# Designing a minibinder against a nuclear transport factor 2 family protein

A tyrosine at the end of a strand marks this site, offering both an aromatic ring and hydrogen-bonding groups beside a largely hydrophobic stretch of sheet. The target is a nuclear transport factor 2 family protein from Chloroflexota, and the binder is an 80-residue helical miniprotein. All structures and binding effects described here come from computation, and none has been measured.

Target sequence: MNEETGVQVVQDLYMAFGRGDLPAILAVLDEEVDWFFNGRSTDIPYAGHYYGHEQMMGFFATVATTCNVLAFGPHEILACGEHVVSMGSERVQVKATGCVFETEWLHLFTIRGDKIVRLREYYDTAAMAKAFRQFQQMPHE

Starting binder: MRRELTAEEREEAEERIALMRALDEFRDFNRLLLEPYKNGDMTREEVEKLMAHAIKLYPPYADELKGIVDDFMKRLREID

The predicted pose of the binder on its target:
Amino acid sequence: MNEETGVQVVQDLYMAFGRGDLPAILAVLDEEVDWFFNGRSTDIPYAGHYYGHEQMMGFFATVATTCNVLAFGPHEILACGEHVVSMGSERVQVKATGCVFETEWLHLFTIRGDKIVRLREYYDTAAMAKAFRQFQQMPHE
Amino acid sequence: MRRELTAEEREEAEERIALMRALDEFRDFNRLLLEPYKNGDMTREEVEKLMAHAIKLYPPYADELKGIVDDFMKRLREID
């Protein structure tokens, strides 16, 4: 599998996510995918480790039930051997608090064959955790 | 610690722990880039762009991230 295929797999993932197309998302994930969304699940409901397609369905269901994803996408995607690094941003509304927050993120994918076998995401987990708690502490503007 | 922390103290401690985990993951991320860089799969400009982006992920902790970035960039110069 060459680097162009790895980038295409990652682009296909993002396009499927943007459509809410769970079967297309799973189609690019290895059956034993190792997915870590940084943070604690007590702070950010969909944070933590997810292994394989069944748990990944749980991840995406939790995102959909807790958030409105208002904008999401990469600004740049870099092929690095068997890895793909994506840099991008998102704008998300937390349903429970109504808080809208924006963040930049970094995704490190590992590709084997035509499948994603591993993801690690880096972003400001403290800011995201605050967005899920906003109603309990209302700051002065 | 046997005394109970205030809610604010607990939140600050949890945020610090989460930051330390993110920094550890970032160090691991940097190590994964060394082999592609040595093999020519990633250019120095691409690495610099990633590092500039990474500093923006955690503005309150920019000094910690700068330290990690500086160490990594020294390793890249040794490869060059």
């Amino acid at each position: 599998m060459n680097e162009e295929t790895g980038v295409q797999v990652v682009q296909d993932l993002y396009m499927a996510f943007g459509r809410g197309d769970l079967p297309a998302i799973l189609a690019v994930l290895d059956e034993e995918v190792d997915w870590f969304f940084n943070g604690r699940s007590t702070d950010i409901p969909y944070a933590g480790h997810y292994y394989g397609h069944e748990q990944m369905m749980g991840f995406f269901a939790t995102v959909a039930t807790t958030c409105n994803v208002l904008a999401f996408g990469p600004h740049e995607i870099l092929a690095c051997g068997e890895h793909v690094v994506s840099m991008g941003s998102e704008r998300v509304q937390v349903k429970a608090t109504g808080c809208v927050f924006e963040t930049e993120w970094l995704h490190l994918f590992t590709i084997r064959g035509d499948k994603i076998v591993r993801l690690r995401e880096y972003y400001d987990t403290a800011a995201m955790a605050k967005a899920f708690r906003q109603f309990q502490q209302m700051p002065h503007e | 610690m046997r005394r109970e922390l205030t809610a604010e103290e607990r939140e600050e401690a949890e945020e610090r722990i989460a930051l330390m985990r993110a920094l550890d993951e970032f160090r691991d991320f940097n190590r994964l880039l060394l082999e592609p860089y040595k093999n020519g799969d990633m250019t120095r400009e691409e690495v610099e762009k990633l590092m500039a982006h990474a500093i923006k992920l955690y503005p309150p902790y920019a000094d910690e991230l700068k330290g990690i970035v500086d160490d990594f960039m020294k390793r890249l110069r040794e490869i060059d």

The tyrosine is target Y122, and the hydrophobic stretch includes target L78, V85, M87 and L106. Binder helices 1 and 2 lie across this surface. Every mutation is made in the binder, and each design is built from and compared with the template, meaning the best design so far.

## 1. E25->V and L50->H

E25, in helix 1, rests against target Y122 and makes a backbone hydrogen bond with it. L50, in helix 2, covers target L78, V85 and M87. Computed binding goes down sharply, and no reliable complex emerges. A polar histidine probably suits that hydrophobic patch poorly, though the shorter valine may also contribute.

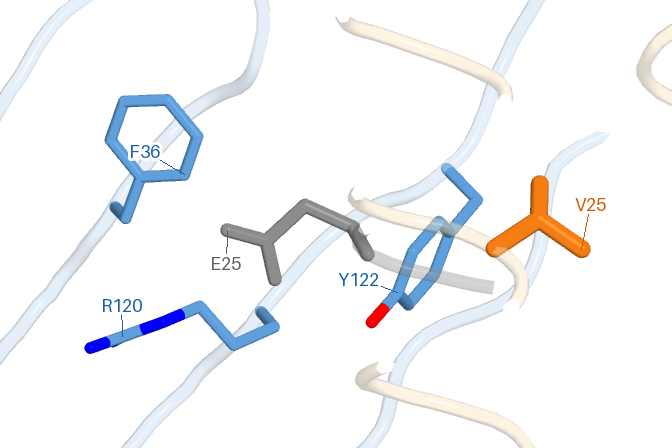
E25->V overlaid on the template's pose near target F36, R120 and Y122, with the old side chain gray, the new one orange and target residues blue. Throughout, dashed lines are the polar contacts of just the one model drawn; only those that persist from model to model count as bonds in the text.

## 2. E25->W and E46->W

Tryptophans replace E25, beside target Y122, and helix 2 residue E46, which touches target L78. The pair sends computed binding down. Neither ring can be placed with certainty, but their bulk may keep the helices from settling on the sheet.

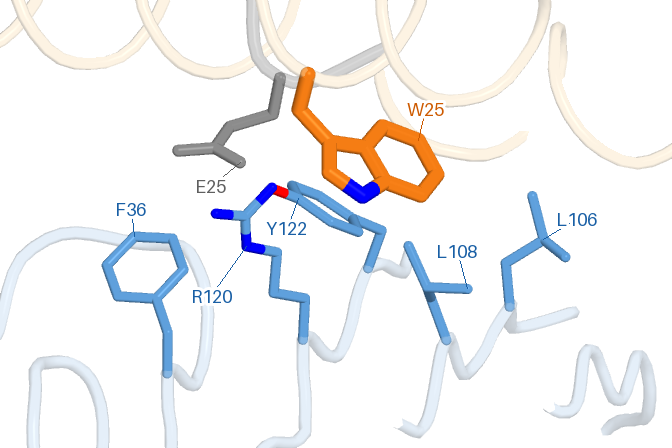
E25->W with target F36, L106, L108, R120 and Y122.

## 3. E25->R and P59->R

This design reverses the charge of E25 next to target Y122 and replaces P59, a loop residue grazing target D124. Computed binding falls steeply, leaving the binder's placement uncertain. R25 might be repelled by nearby target R120, and losing proline could loosen the loop.

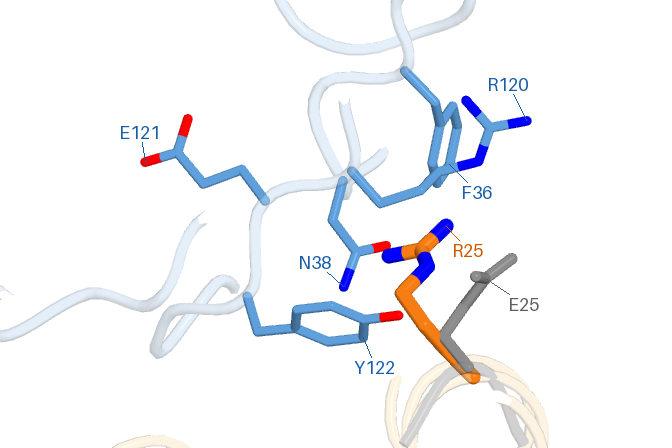
E25->R overlaid on the template's pose near target N38, R120, E121 and Y122.

## 4. E11->P and L33->K

Both helix 1 residues make only light contact, E11 with target K130 and R133, and L33 with target V85. Computed binding goes far down, with no dependable arrangement to inspect. Proline can disrupt a helix and lysine brings charge toward a nonpolar surface, so either could be responsible.

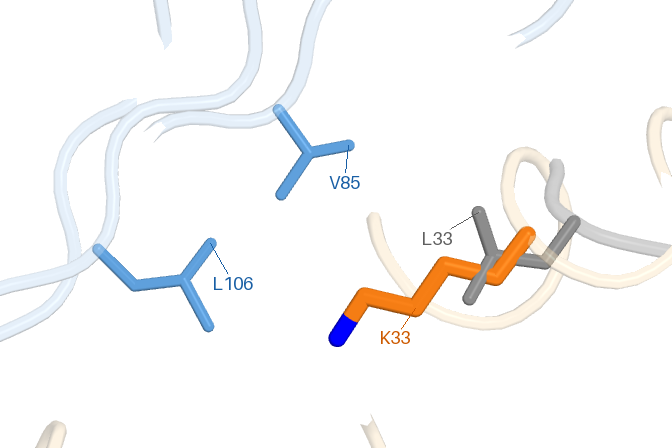
L33->K overlaid on the template's pose near target V85 and L106.

## 5. F29->W and M42->Y

F29, in helix 1, sits among target V85, L106 and Y122, while loop residue M42 leans on target C80. Enlarging both brings a large drop in computed binding. The new contacts are unresolved, but these spaces may be too tight for larger aromatics.

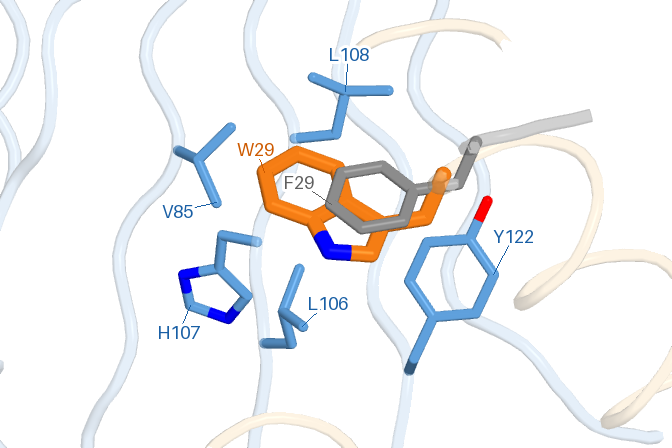
F29->W overlaid on the template's pose near target V85, L106, L108 and Y122.

## 6. A22->S and L50->Q

A22, in helix 1, brushes target N38 and Y122, and L50 lies over target L78, V85 and M87. With both made polar, computed binding goes down heavily. The model gives no trustworthy placement. As in design 1, burying a polar group at position 50 is a plausible cost.

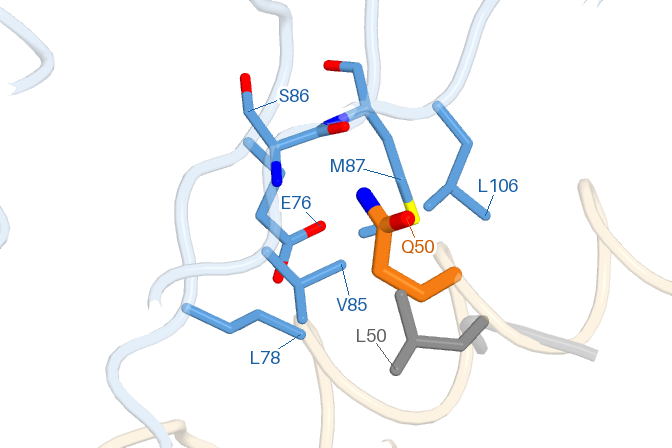
L50->Q overlaid on the template's pose near target L78, V85, M87 and L106.

## 7. L57->M and Y58->K

L57, at the end of helix 2, contacts target E104, W105 and Y122. Its loop neighbour Y58 lies against target Y123 and D124 and hydrogen-bonds to the Y123 backbone. Computed binding drops sharply, and the bound geometry becomes uncertain. Two flexible side chains may fail to reproduce the fit of a branched leucine and a flat ring.

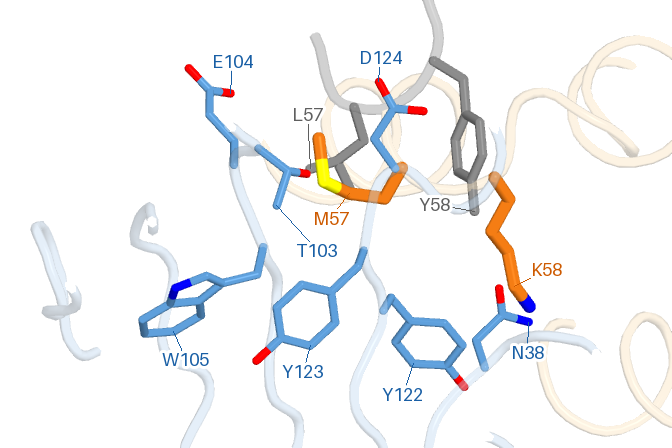
L57->M and Y58->K with target E104, W105, Y122, Y123 and D124.

## 8. E15->N and K56->R

E15, in helix 1, touches target A126, and K56, in helix 2, forms a salt bridge with target E104. Computed binding holds about level, so the template stays. R56 keeps the salt bridge, while N15 has no lasting contact. This suggests that the A126 contact matters little and that either positive residue can serve E104 here.

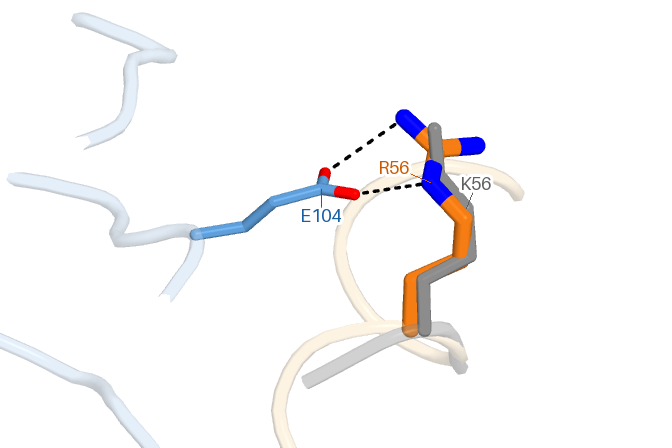
K56->R with target E104.

## 9. E14->A and L50->G

E14, in helix 1, forms a salt bridge with target R40 but also sits near negatively charged target D43. L50 contacts target L78, V85 and M87. Trimming both lowers computed binding, and no clear docking remains. Glycine probably leaves the hydrophobic patch uncovered and weakens helix 2, although the effect of alanine cannot be separated.

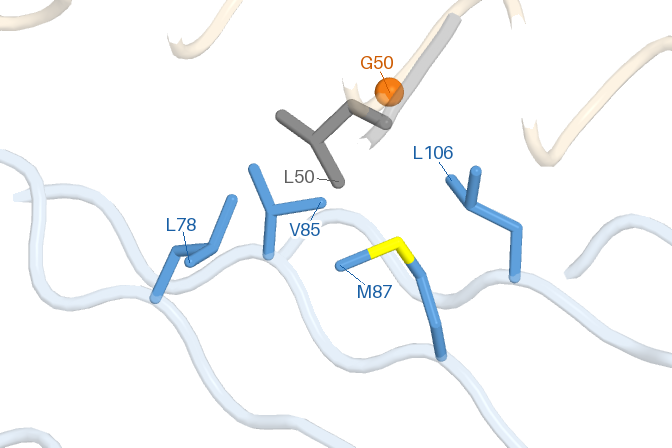
L50->G with target L78, V85, M87 and L106.

## 10. F29->L and H53->T

F29 meets target V85, L106 and Y122. H53, in helix 2, lies against target M87, E104 and L106, hydrogen-bonding to E104 and the W105 backbone. Computed binding goes down by a wide margin. The replacements cannot be located reliably, but losing both rings likely leaves gaps, and threonine may be too short for those hydrogen bonds.

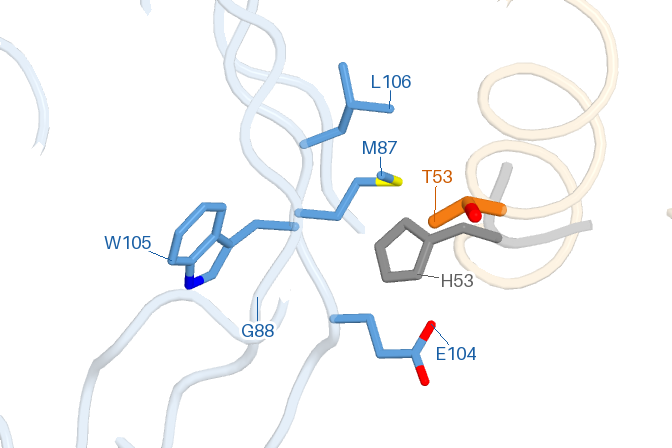
H53->T with target M87, E104, W105 and L106.

## 11. E14->L and I17->H

E14 pairs with target R40 close to target D43, while I17, a turn along helix 1, has no persistent target contact. Computed binding goes up, and this design becomes the template.

L14 only skims R40, H17 finds no steady partner, and binder E15 gains a salt bridge with target K130. That new pair and relief from D43 repulsion may outweigh the lost R40 bridge, but neither mutation can be credited alone.

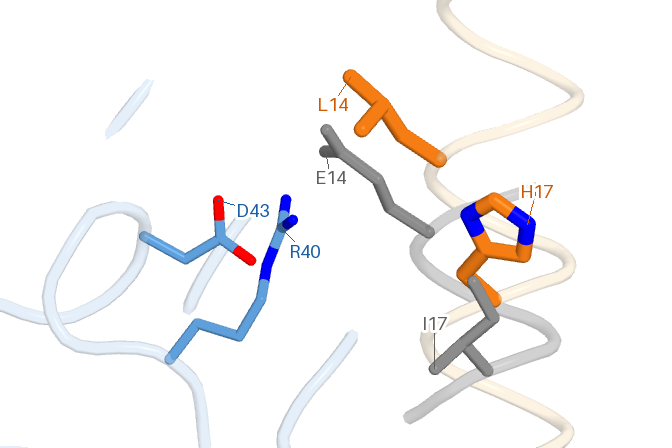
E14->L and I17->H with target R40 and D43.

## 12. R21->Y and L57->Q

R21, in helix 1, lightly contacts target F36, G39 and R40. L57 nestles among target E104, W105, L106 and Y122. The result is a steep fall in computed binding, without a credible complex. Glutamine may be too polar for the space leucine fills, and the tyrosine's role is unclear.

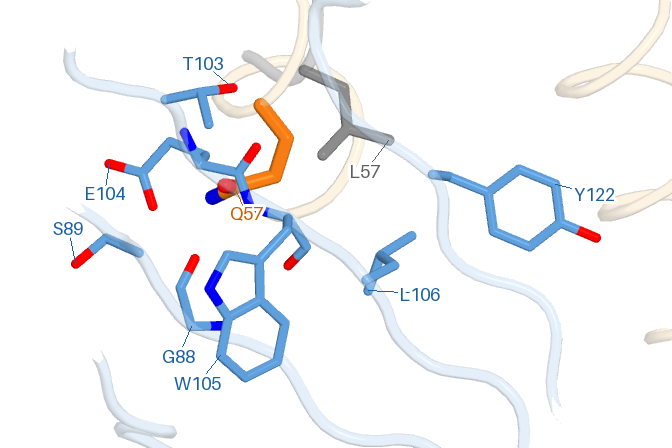
L57->Q overlaid on the template's pose near target E104, W105, L106 and Y122.

## 13. L57->H and P60->Q

Histidine replaces L57 against target E104, W105, L106 and Y122, and glutamine replaces loop residue P60, which just reaches target D124. Computed binding goes down strongly, and the binder's position is ill defined. Together with designs 7 and 12, this suggests that leucine's shape matters, although each includes a second mutation.

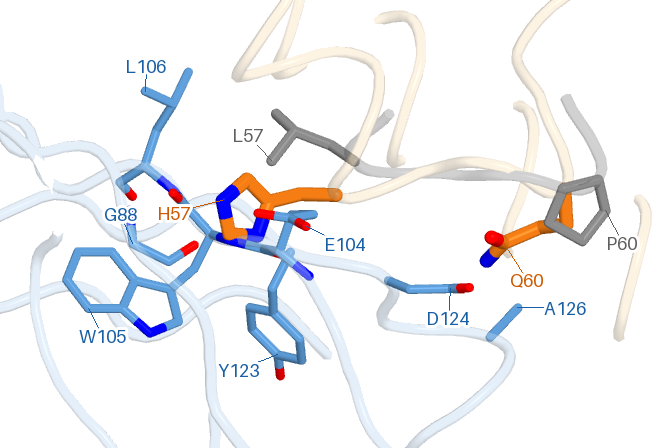
L57->H and P60->Q overlaid on the template's pose near target E104, W105, L106 and D124.

## 14. A18->F and E46->N

A18, in helix 1, makes marginal contact with target T125 and A126, and E46 rests on target L78. Computed binding rises, and both mutations enter the template.

F18 spreads over target D43, T125, A126 and A129, while N46 keeps the L78 contact. The small residues of this target helix plausibly leave room for a ring that covers surface alanine cannot reach. Removing the charge at position 46 may help too.

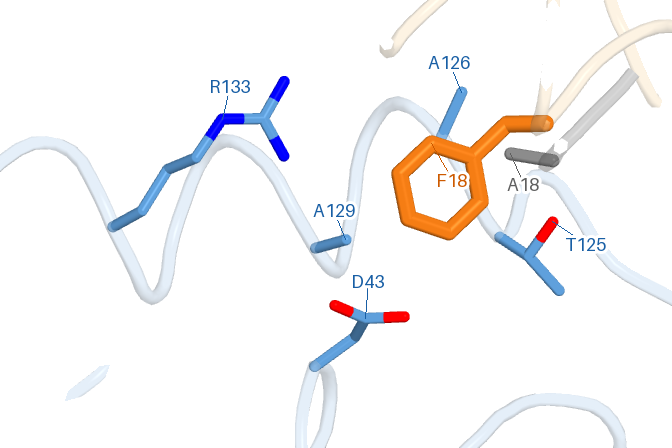
A18->F with target D43, T125, A126, A129 and R133.

## 15. E25->Q and L32->H

In this template E25 touches target N38 and Y122, and L32, also in helix 1, touches target L108. The pair moves computed binding up and is carried forward.

Q25 keeps its neighbours and adds a hydrogen bond to the target Y123 backbone. H32 retains L108, reaches target R120 and hydrogen-bonds to target R118. Binder D28 gains a salt bridge with R120, plus packing and a hydrogen bond with Y122. Meanwhile binder F29 loses contact with L108, and binder P36 with target C80.

Glutamine preserves glutamate's shape while adding a hydrogen-bond donor, which may explain why it fits here, though the gain belongs to the pair.

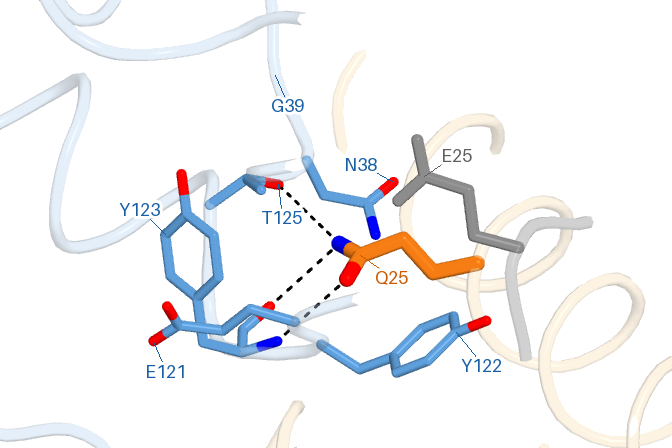
E25->Q with target N38, Y122 and Y123.

## 16. P36->F and P60->S

P36, in helix 1, lies against target H83, and loop residue P60 now has no regular contact. Replacing both prolines raises computed binding, giving a new template.

F36 spans target C80, H83 and L108, while S60 stays unengaged. Binder H17, R21 and K49 pick up target R40, G39 and M87, respectively. Target R120 loses its salt bridge with binder D28 and its packing with H32, and binder D41 leaves target G81. The ring probably extends the hydrophobic interface, and removing a proline may also steady helix 1.

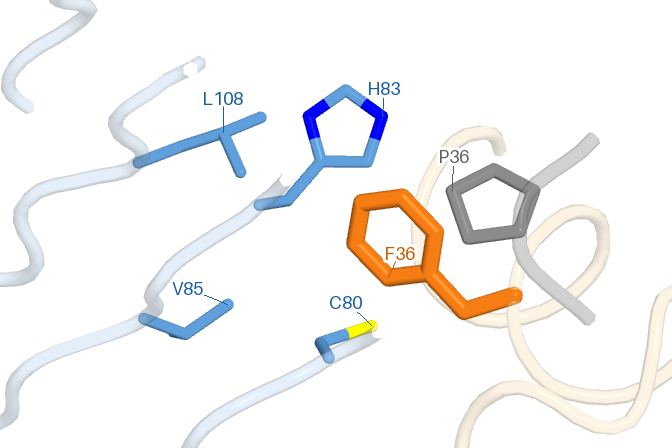
P36->F with target C80, H83, V85 and L108.

## 17. K56->R and L65->I

Neither K56 in helix 2 nor L65 in helix 3 holds a stable target contact in this template. Computed binding goes down, and both mutations are dropped.

R56 touches target E104 without a salt bridge, and I65 remains off the interface. Binder D41 regains target G81, but H17 and R21 lose their packing with target R40 and G39. The contacts give no clear cause. Since K56->R is tolerated in design 8, one possibility is that beta-branched isoleucine disturbs the binder's own packing.

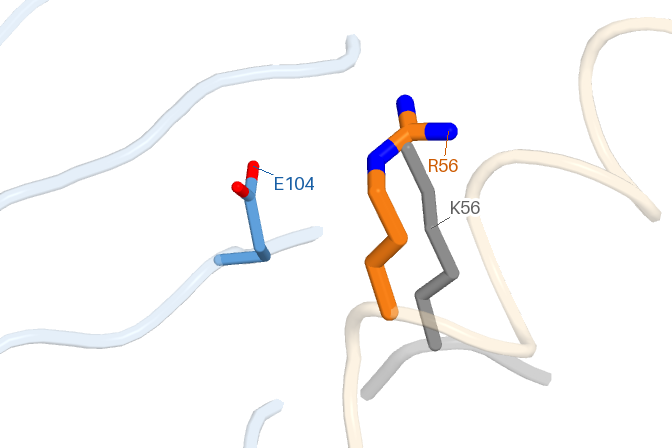
K56->R beside target E104.

## 18. Q25->T and K49->M

Q25 contacts target N38 and Y122 and hydrogen-bonds to the target Y123 backbone. K49, in helix 2, lies along target M87 and forms a salt bridge with target E76. Computed binding goes down sharply, so the template stands.

T25 keeps both neighbours and hydrogen-bonds to N38, but loses Y123. M49 retains only M87. Packing also disappears between binder D28, F29 and F36 and target Y122, V85 and C80, respectively. The two lost polar links may help position the helices for these other contacts.

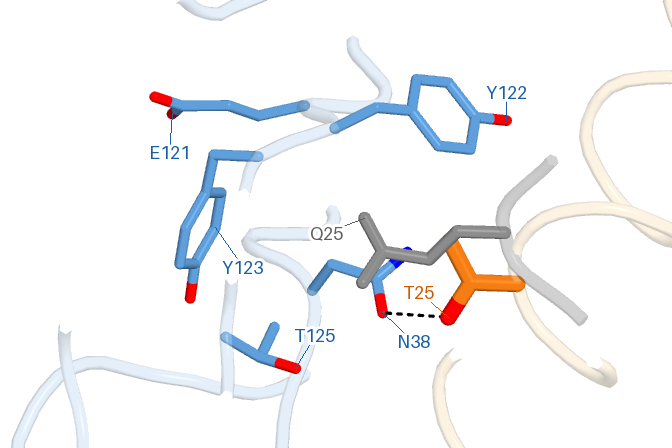
Q25->T with target N38, Y122 and Y123.

## The resulting binder

Design 16 is the best overall, with computed binding far above the start and a confidently predicted interface. It carries E14->L, I17->H, A18->F, E25->Q, L32->H, P36->F, E46->N and P60->S.

Final binder: MRRELTAEEREEALERHFLMRALDQFRDFNRHLLEFYKNGDMTRENVEKLMAHAIKLYPSYADELKGIVDDFMKRLREID

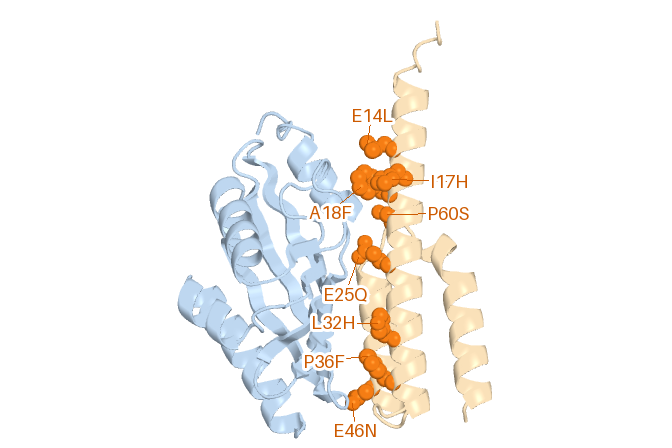
The whole final complex, with the target pale blue, the binder pale orange and side chains that differ from the start as orange spheres.

## What this target wants from a binder

The predictions favor a hydrophobic centre: binder F29 against target V85, L106 and Y122, binder L50 over target L78, V85 and M87, and binder L57 beside target W105 and Y122. They also favor aromatic rings that widen the footprint, with F18 on the target helix at T125 to A129 and F36 by target C80, H83 and L108.

Around that centre, the preferred polar side chains have the reach for specific partners. Binder Q25 and H53 hydrogen-bond to the backbones of target Y123 and W105, binder D28 to target Y122, and binder H17 to target R40. Binder K49 pairs with target E76, and the ring of Y58 covers target Y123 and D124. Uncharged residues at binder positions 14, 25 and 46 accompany gains in predicted binding.

The predictions argue against polar residues or glycine at binder position 50, replacing L57, resizing F29, side chains at 25 that depart from glutamine's size, and a new proline in helix 1. Because every design changes two residues, each single-position preference remains an inference.